# A minibinder for phosphoribosyl-dephospho-CoA transferase, swap by swap

The starting design is a helical minibinder of 82 residues, set against a phosphoribosyl-dephospho-CoA transferase protein from Oxalobacteraceae.

Target: MTPAPRHHLLWLTEAAWTRLQTQSQDSREQAVLARWRQMRWPVVVRRAEADAGADELCAGIALPPDAQGNKPRLALRVQRAEVAASHAPYLLRDIAAARLHGLPQGWQAGMEALQQQMQAAGIALAVFGSLSWQAITAQAYVRSSSDIDLLFAPDSQAQLAQGLQLLARQAAMLPLDGEIVFPDGAAVSWKEWQQVMRKETKSDARVMVKRPAAVALEPVAQLLAALAAREGQACVV

Starting binder: SEEEYPDEVDELVELVKNGKKDDEDFKELKEFLDDVKGVNLDAFLKFFRGEDDGEEPSERDKEELTKLLRKLIRDFLRAKRQ

Modelled complex:
């Protein structure tokens, strides 16, 4: 049984909400849980903690930024049986098509341009973070200082290179951020990857890798080898 | 338990965690990690501070990354003493 990848959206059962509300001892958390339950909004999968059980998922709720700019979050634990539905992160294509209210000037046009370039390259981008929450809740998560957080899961080293070139081009006009997702759910900041790969010593370089249950420094060569191996396995019947 | 340079490592860990980017020791460490180890110290800082949008680091995440940071700092101090 494969756990849900990081950033996936989970809709919880009514029993799950009752348990979470009963177990909470903080009145502010209780108010958040009640609202999420009432609105039927999802929670998001986060990195598993070491003490999580075999059927336990680590999830979270992100709240809109407060007046001081803090980004409050609520950590949750749910059982796999308490998940009524799950969904991969929403695609940039669909978020751009929704034409959300309250986005900073230039974001809508920039996202449309990025989507057109990615579609022409056969690349599908997903969205997480503030933009995703605003799409889900219609609440004001995005501010002028916010980033557009994208997930890019290349199928090959060639697609990795092409997608990074397109991201870098559009990053001149949009506050793009986010992750390259390698096989086995290894995620690396695309900006960190690009900086490291520009150096003369790139073969020995390491990057900070977020995995479903761990964070570590890993060699770039190891990630590229995993991508190449995945390519070879996809060709075998 | 046999950590090299324990006091100096503790001091540099605190410099990194506090984001003392103007400190000369911070700048030297950053250059070493970038040029010699191929490691981006700014990515570490961004994650520790919860500025890496998407999810908050857990206490276990911070512990694991602190262990890695301590190892890198020991490498830096060792190289500096050659």
């Amino acid at each position: 049984m494969t756990p849900a990848p990081r950033h996936h959206l989970l809709w919880l059962t009514e029993a799950a909400w009752t348990r979470l509300q009963t177990q909470s001892q903080d009145s502010r958390e209780q108010a958040v849980l009640a609202r999420w339950r009432q609105m039927r909004w999802p929670v998001v999968v986060r990195r598993a903690e070491a003490d999580a059980g075999a059927d336990e998922l680590c999830a979270g709720i992100a709240l809109p930024p407060d007046a001081q700019g803090n980004k409050p979050r609520l950590a949750l634990r749910v059982q796999r049986a308490e998940v009524a539905a799950s969904h991969a992160p929403y695609l940039l294509r669909d978020i751009a098509a929704a034409r959300l209210h309250g986005l900073p000037q230039g974001w809508q046009a920039g996202m449309e341009a990025l989507q057109q370039q990615m579609q022409a390259a056969g690349i599908a981008l997903a969205v997480f973070g503030s933009l995703s929450w605003q799409a889900i809740t219609a609440q004001a998560y995005v501010r002028s200082s916010s980033d557009i957080d994208l997930l890019f899961a290349p199928d090959s080293q060639a697609q990795l290179a092409q997608g990074l070139q397109l991201l870098a081009r559009q990053a001149a006009m949009l506050p793009l951020d986010g992750e390259i997702v390698f096989p086995d759910g290894a995620a690396v900041s695309w900006k960190e990857w690009q900086q490291v790969m520009r150096k003369e010593t790139k073969s020995d370089a390491r990057v900070m890798v977020k995995r479903p249950a761990a964070v570590a420094l890993e060699p770039v060569a190891q990630l590229l080898a995993a991508l190449a191996a995945r390519e070879g396995q996809a060709c075998v019947v | 338990s046999e950590e090299e340079y324990p006091d100096e490592v503790d001091e540099l860990v605190e410099l990194v965690k506090n984001g003392k980017k103007d400190d000369e020791d911070f700048k030297e460490l950053k250059e070493f990690l970038d040029d010699v180890k191929g490691v981006n110290l700014d990515a570490f800082l961004k994650f520790f501070r919860g500025e890496d949008d998407g999810e908050e680091p857990s206490e276990r995440d911070k512990e694991e990354l602190t262990k890695l940071l301590r190892k890198l700092i020991r490498d830096f101090l060792r190289a500096k003493r050659q």

The binder's V39, F44, F47 and L65 cover a hydrophobic patch formed by the target's M208, V215 and L217. Nearby, acidic residues in binder helix 4 and the loop before it pair with the target's R6, R47, R73 and K210. All structures and binding effects described here come from a model that predicts complexes and scores their interfaces; none is measured.

Each variant is compared with the baseline, the best design so far, and a swap is kept only if it ranks higher.

## Helix 4 and the hydrophobic patch

L65F ranks about level with the starting baseline. The binder's leucine rests on target M208 and V215, and phenylalanine touches the same pair. The site seems to have room for an aromatic ring without rewarding the extra bulk.

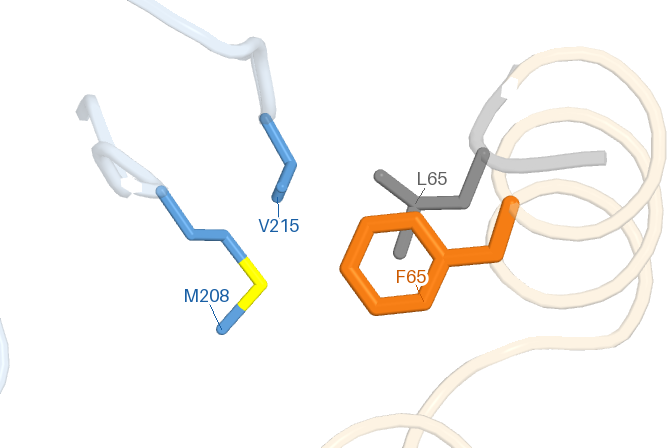
L65F beside target M208 and V215, with the old side chain in gray, the new one in orange and target residues in blue. The close-ups each come from a single predicted structure, whose polar contacts are dashed; the text goes by what most predictions agree on, which may be fewer bonds.

L65E ranks far lower. Where leucine lay against target M208 and V215, no contacts can be assigned to glutamate, because the model no longer places the binder reliably. A likely reason is the cost of taking a charged group out of water and pressing it onto a nonpolar surface.

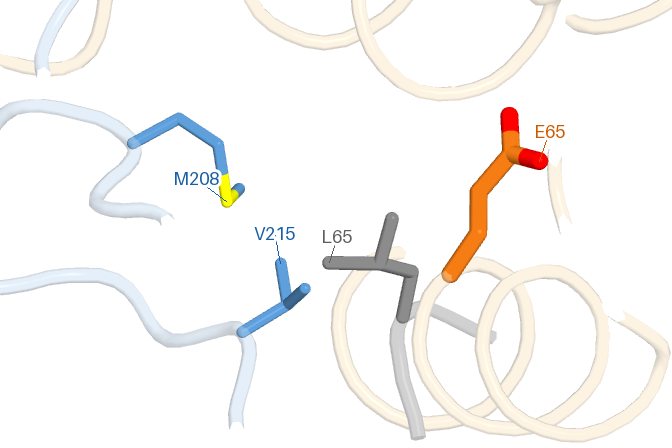
L65E with target M208 and V215.

## The N-terminus and the loops

S1G leaves the ranking essentially unchanged. Neither serine nor glycine at the binder's N-terminus keeps a consistent contact with the target, so there is little for the swap to alter.

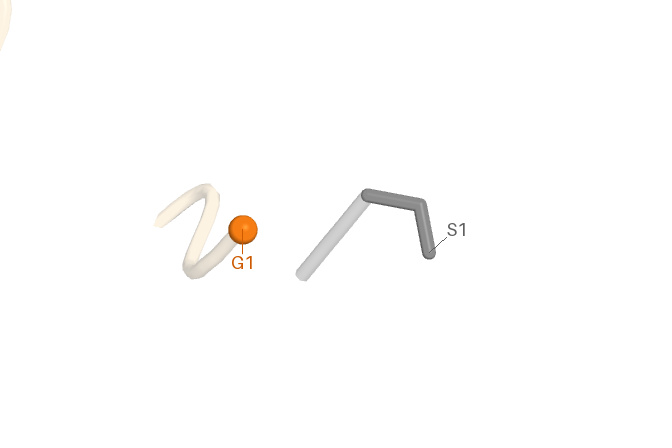
S1G, with the old binder laid onto the new pose and no target residue near enough to draw.

G38Y is comparable to the baseline by the score. In the loop after binder helix 2, glycine forms a hydrogen bond with target R206, backbone to backbone. Tyrosine instead lies against target T201, K202 and A205, a trade that may roughly cancel out.

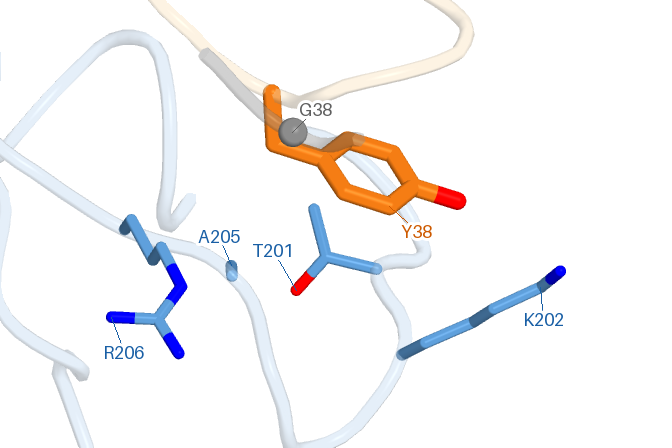
G38Y among target T201, K202, A205 and R206.

With E56D, the design ranks about the same. The binder's glutamate, in the loop before helix 4, only grazes target R73, and the shorter aspartate only grazes target R47. The charge is preserved, and neither residue is much engaged.

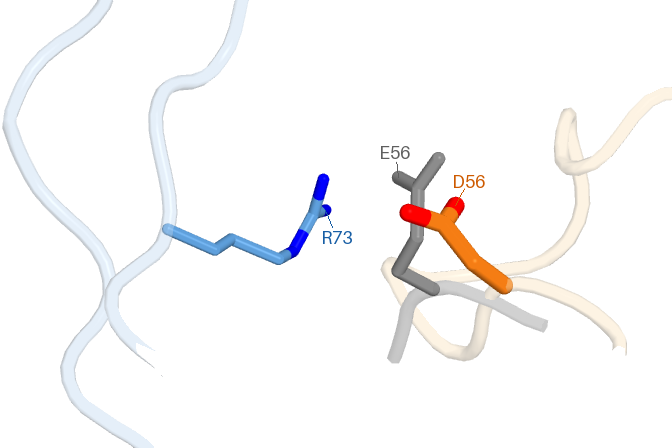
E56D near target R73.

N40H is expected to bind about as well as the baseline. Just before binder helix 3, asparagine touches target E192 and hydrogen-bonds to target Q195. Histidine, which can also donate and accept hydrogen bonds, preserves both contacts and adds packing against Q195, to no evident benefit.

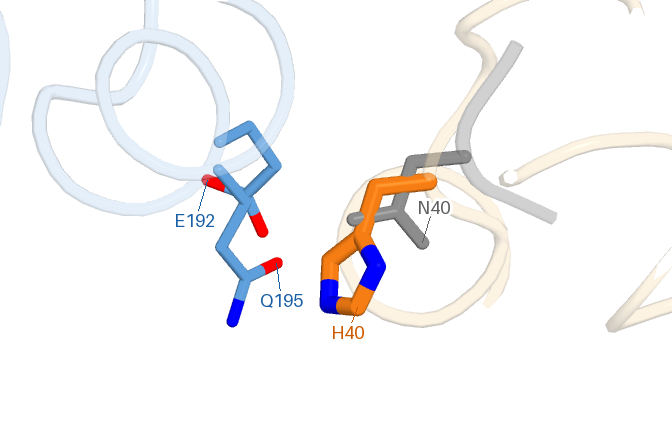
N40H with target E192 and Q195.

## Along the face of helix 4

D61E ranks higher and becomes the baseline. The binder's aspartate forms a salt bridge with target R47. Glutamate, one methylene longer, keeps the bridge and also reaches target V215, while binder D52 settles against target K210. The added length may help the side chain span the border between charged and nonpolar surface.

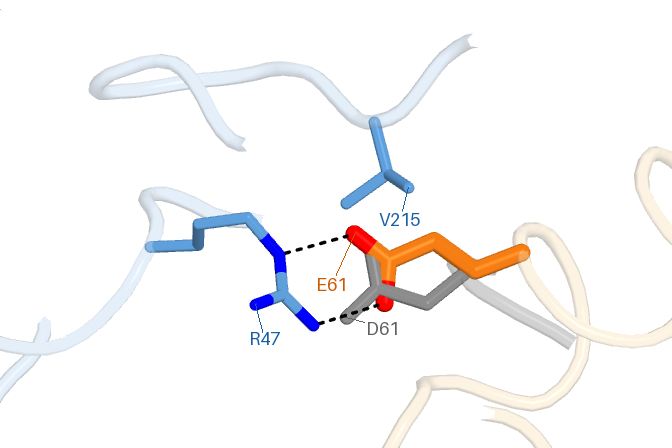
D61E with target R47 and V215.

L65M is far superior by the score and is carried forward alongside E61. In this background, leucine and methionine both contact target M208. Elsewhere, binder A43 gains contact with M208, binder D34 loses its bridge to target K199, and binder F47 leaves target R47 and K210. Flexible, unbranched methionine may let the helices sit differently on the patch, but these contacts do not explain so large a gain.

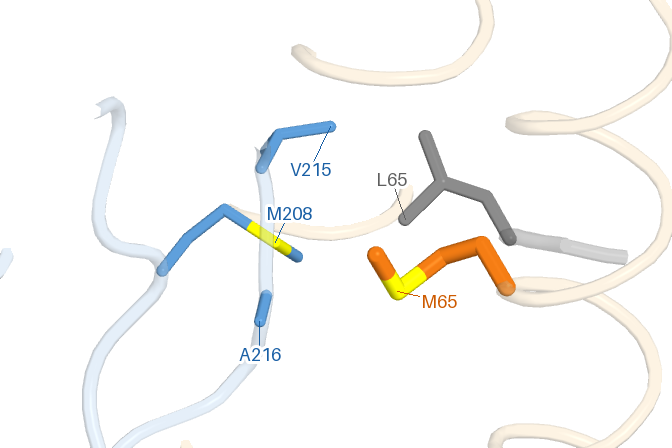
L65M beside target M208, V215 and A216.

E61D ranks lower, so glutamate stays. Here both binder residues bridge to target R47 and touch target V215, which means that reaching V215 cannot alone explain the preference. Contacts also shift in the neighboring loop, where binder E55 stops packing against target R6. Glutamate is favored with either leucine or methionine at position 65, perhaps because it meets its partners with better geometry.

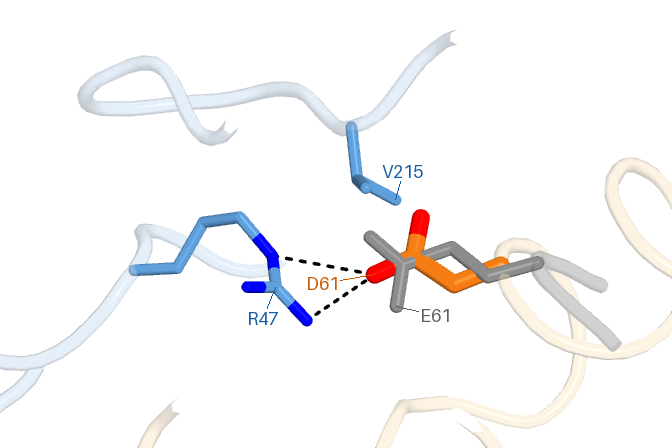
E61D with target R47 and V215.

## Helix 3 and the acidic loop

F44L neither raises nor lowers the ranking appreciably. On binder helix 3, phenylalanine contacts target M208, whereas leucine contacts target L217. Binder F47 picks up M208, which suggests that neighboring hydrophobic residues can share the job of covering the patch. The salt bridges from binder K46 and E61 disappear without a net penalty.

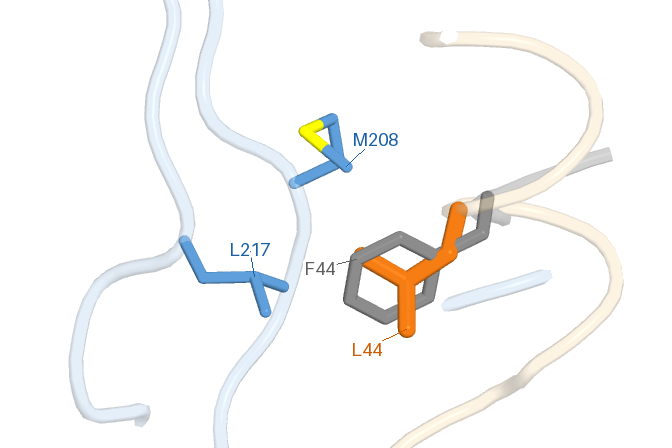
F44L with target M208 and L217.

P57D is expected to be a weaker binder. Proline, in the binder loop before helix 4, only brushes target R47, while aspartate forms a salt bridge with it. The new contact does not explain the drop. Proline's rigidity may help shape the loop, or another acid may crowd an already negative stretch.

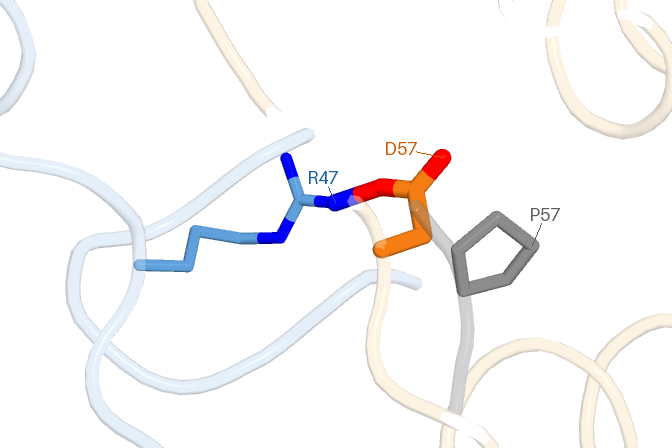
P57D next to target R47.

K46R ranks on a par with the baseline. Lysine on binder helix 3 pairs with target D177, and arginine makes the same salt bridge, as one might expect when the positive charge is conserved.

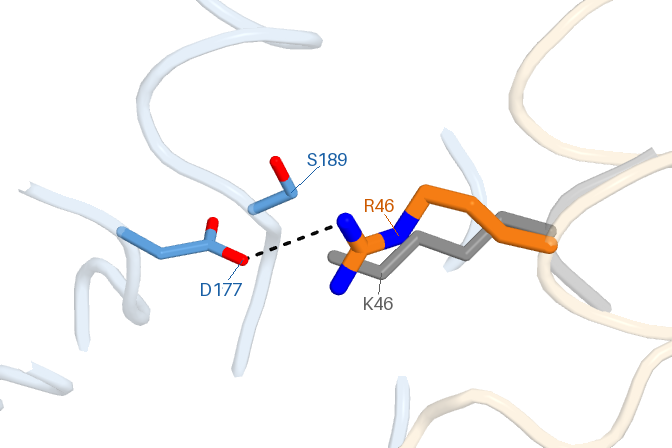
K46R with target D177 and S189.

For K46A, the score is much the same as the baseline's. Alanine gives up the binder lysine's bridge to target D177 and finds no lasting contact of its own. The bridge apparently adds little, possibly because both charges are about as well satisfied by water.

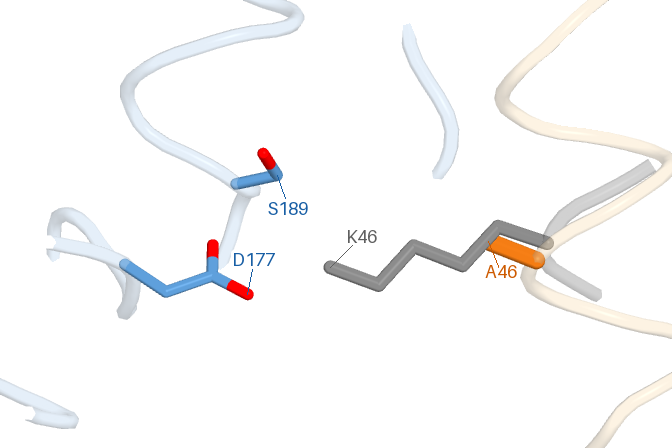
K46A with target D177 and S189.

## Helix 4 and the surrounding charged contacts

L68P ranks higher and joins E61 and M65 in the baseline. Leucine on binder helix 4 rests against target L217, which proline scarcely reaches. Meanwhile binder F47 gains target M208 and binder M65 gains target V215, although binder E61 loses its contact with V215. Proline lacks a backbone amide hydrogen and often bends or breaks a helix, so a local distortion might reseat its neighbors. Its own contacts do not account for the gain.

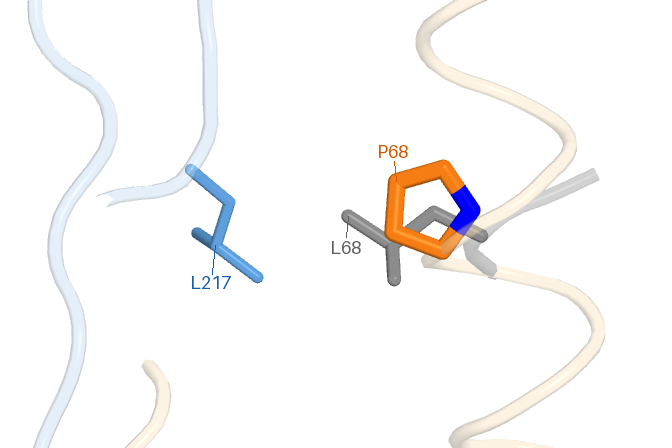
L68P beside target L217.

E55Q is roughly equivalent by the score. The binder's loop glutamate bridges to target R6 and R47 but also lies near the like-charged target E179. Neutral glutamine loses both the bridges and that repulsion, while still lying against target R46 and R47 and hydrogen-bonding to the R47 backbone. Binder D53 takes over the bridges to R6 and R47, which may cushion the change.

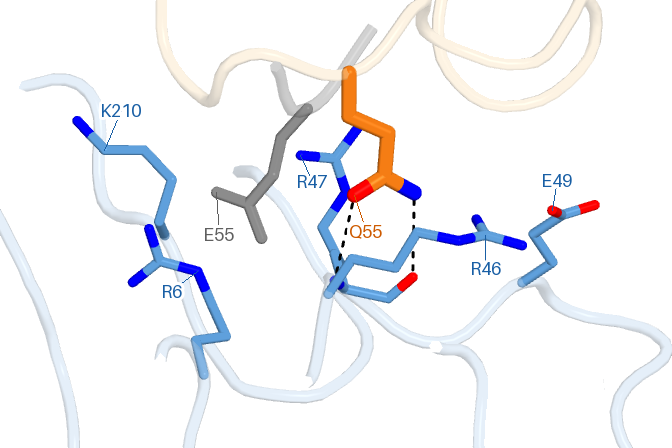
E55Q among target R6, R46, R47, E49 and K210.

K46T makes little difference to the ranking. Threonine on binder helix 3 has no persistent target partner, so the lysine's bridge to target D177 is lost. Binder D52 also moves from target K210 toward target K71 and R73. Together with the alanine result, this suggests that position 46 needs no charge.

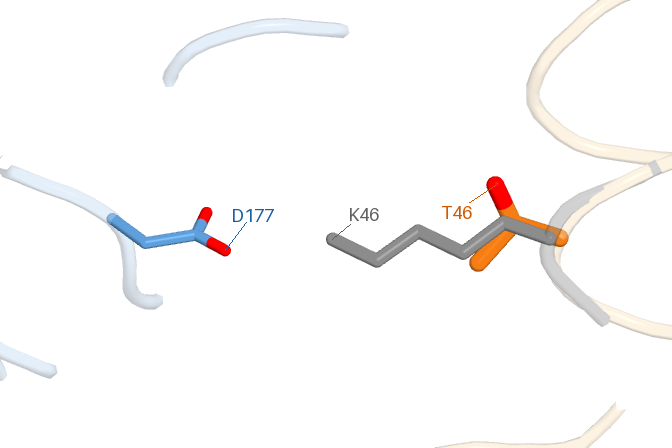
K46T near target D177.

The D52E variant is predicted to bind about as strongly as the baseline. The binder's loop aspartate lies against target K210 and forms a salt bridge with it, whereas glutamate holds no regular contact. That pairing, too, appears dispensable.

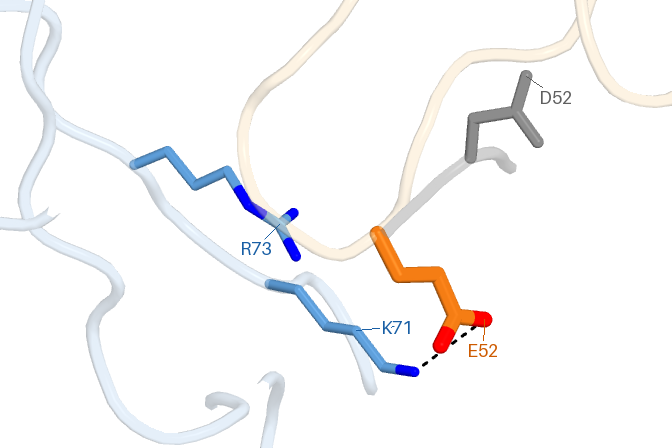
D52E with target K71 and R73, the old binder laid onto the new pose.

M65V ranks about even with the baseline, so methionine is retained. The binder's methionine spans target M208, V215 and A216, while valine touches only M208, and binder A43 and F47 lose their contacts with M208. The reduced packing does not explain the unchanged rank. With P68 present, a small hydrophobic residue seems to suffice, so methionine's earlier advantage over leucine cannot be read as a general need for length or flexibility.

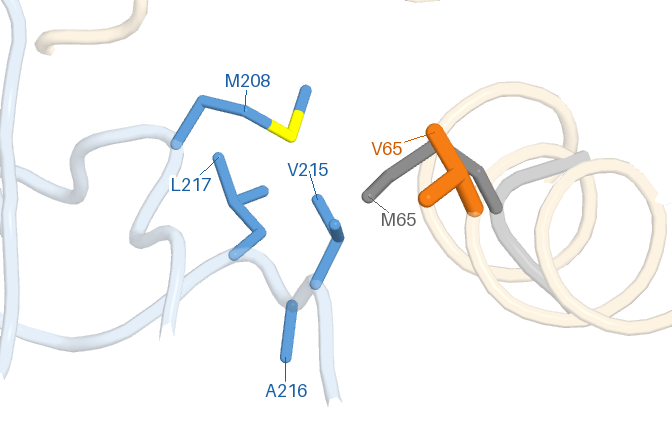
M65V with target M208, V215, A216 and L217.

## The whole interface

The best design carries D61E/L65M/L68P. It ranks far higher than the start, and its interface is predicted with confidence.

Final binder: SEEEYPDEVDELVELVKNGKKDDEDFKELKEFLDDVKGVNLDAFLKFFRGEDDGEEPSEREKEEMTKPLRKLIRDFLRAKRQ

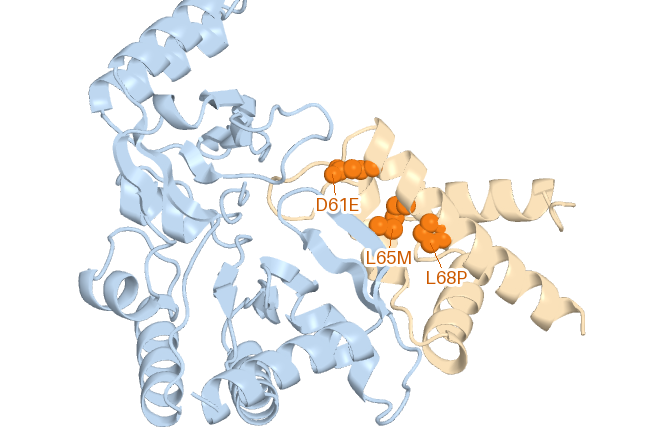
The final complex, with the target in pale blue, the binder in pale orange and the side chains that differ from the start as orange spheres.

The predictions favor a binder that covers the target's M208, V215 and L217 with nonpolar side chains, here A43, F44, F47 and M65. Position 65 shows the largest effects. Methionine ranks far above leucine, phenylalanine matches leucine in the starting design, and valine matches methionine in the final one. Position 44 accepts leucine as well as phenylalanine. Proline is favored over leucine at 68, though that may be particular to this helix.

Beside the patch, the predictions prefer glutamate to aspartate at binder position 61, facing target R47. The acidic loop complements the target's basic surface, but the salt bridges from binder positions 52 and 55, like the one from 46, can each be lost at little cost. At binder position 40, either asparagine or histidine supplies the hydrogen bond to target Q195.

The changes to avoid, by these predictions, are an acid at binder position 65 and aspartate in place of the loop proline at 57, even though that aspartate adds a salt bridge.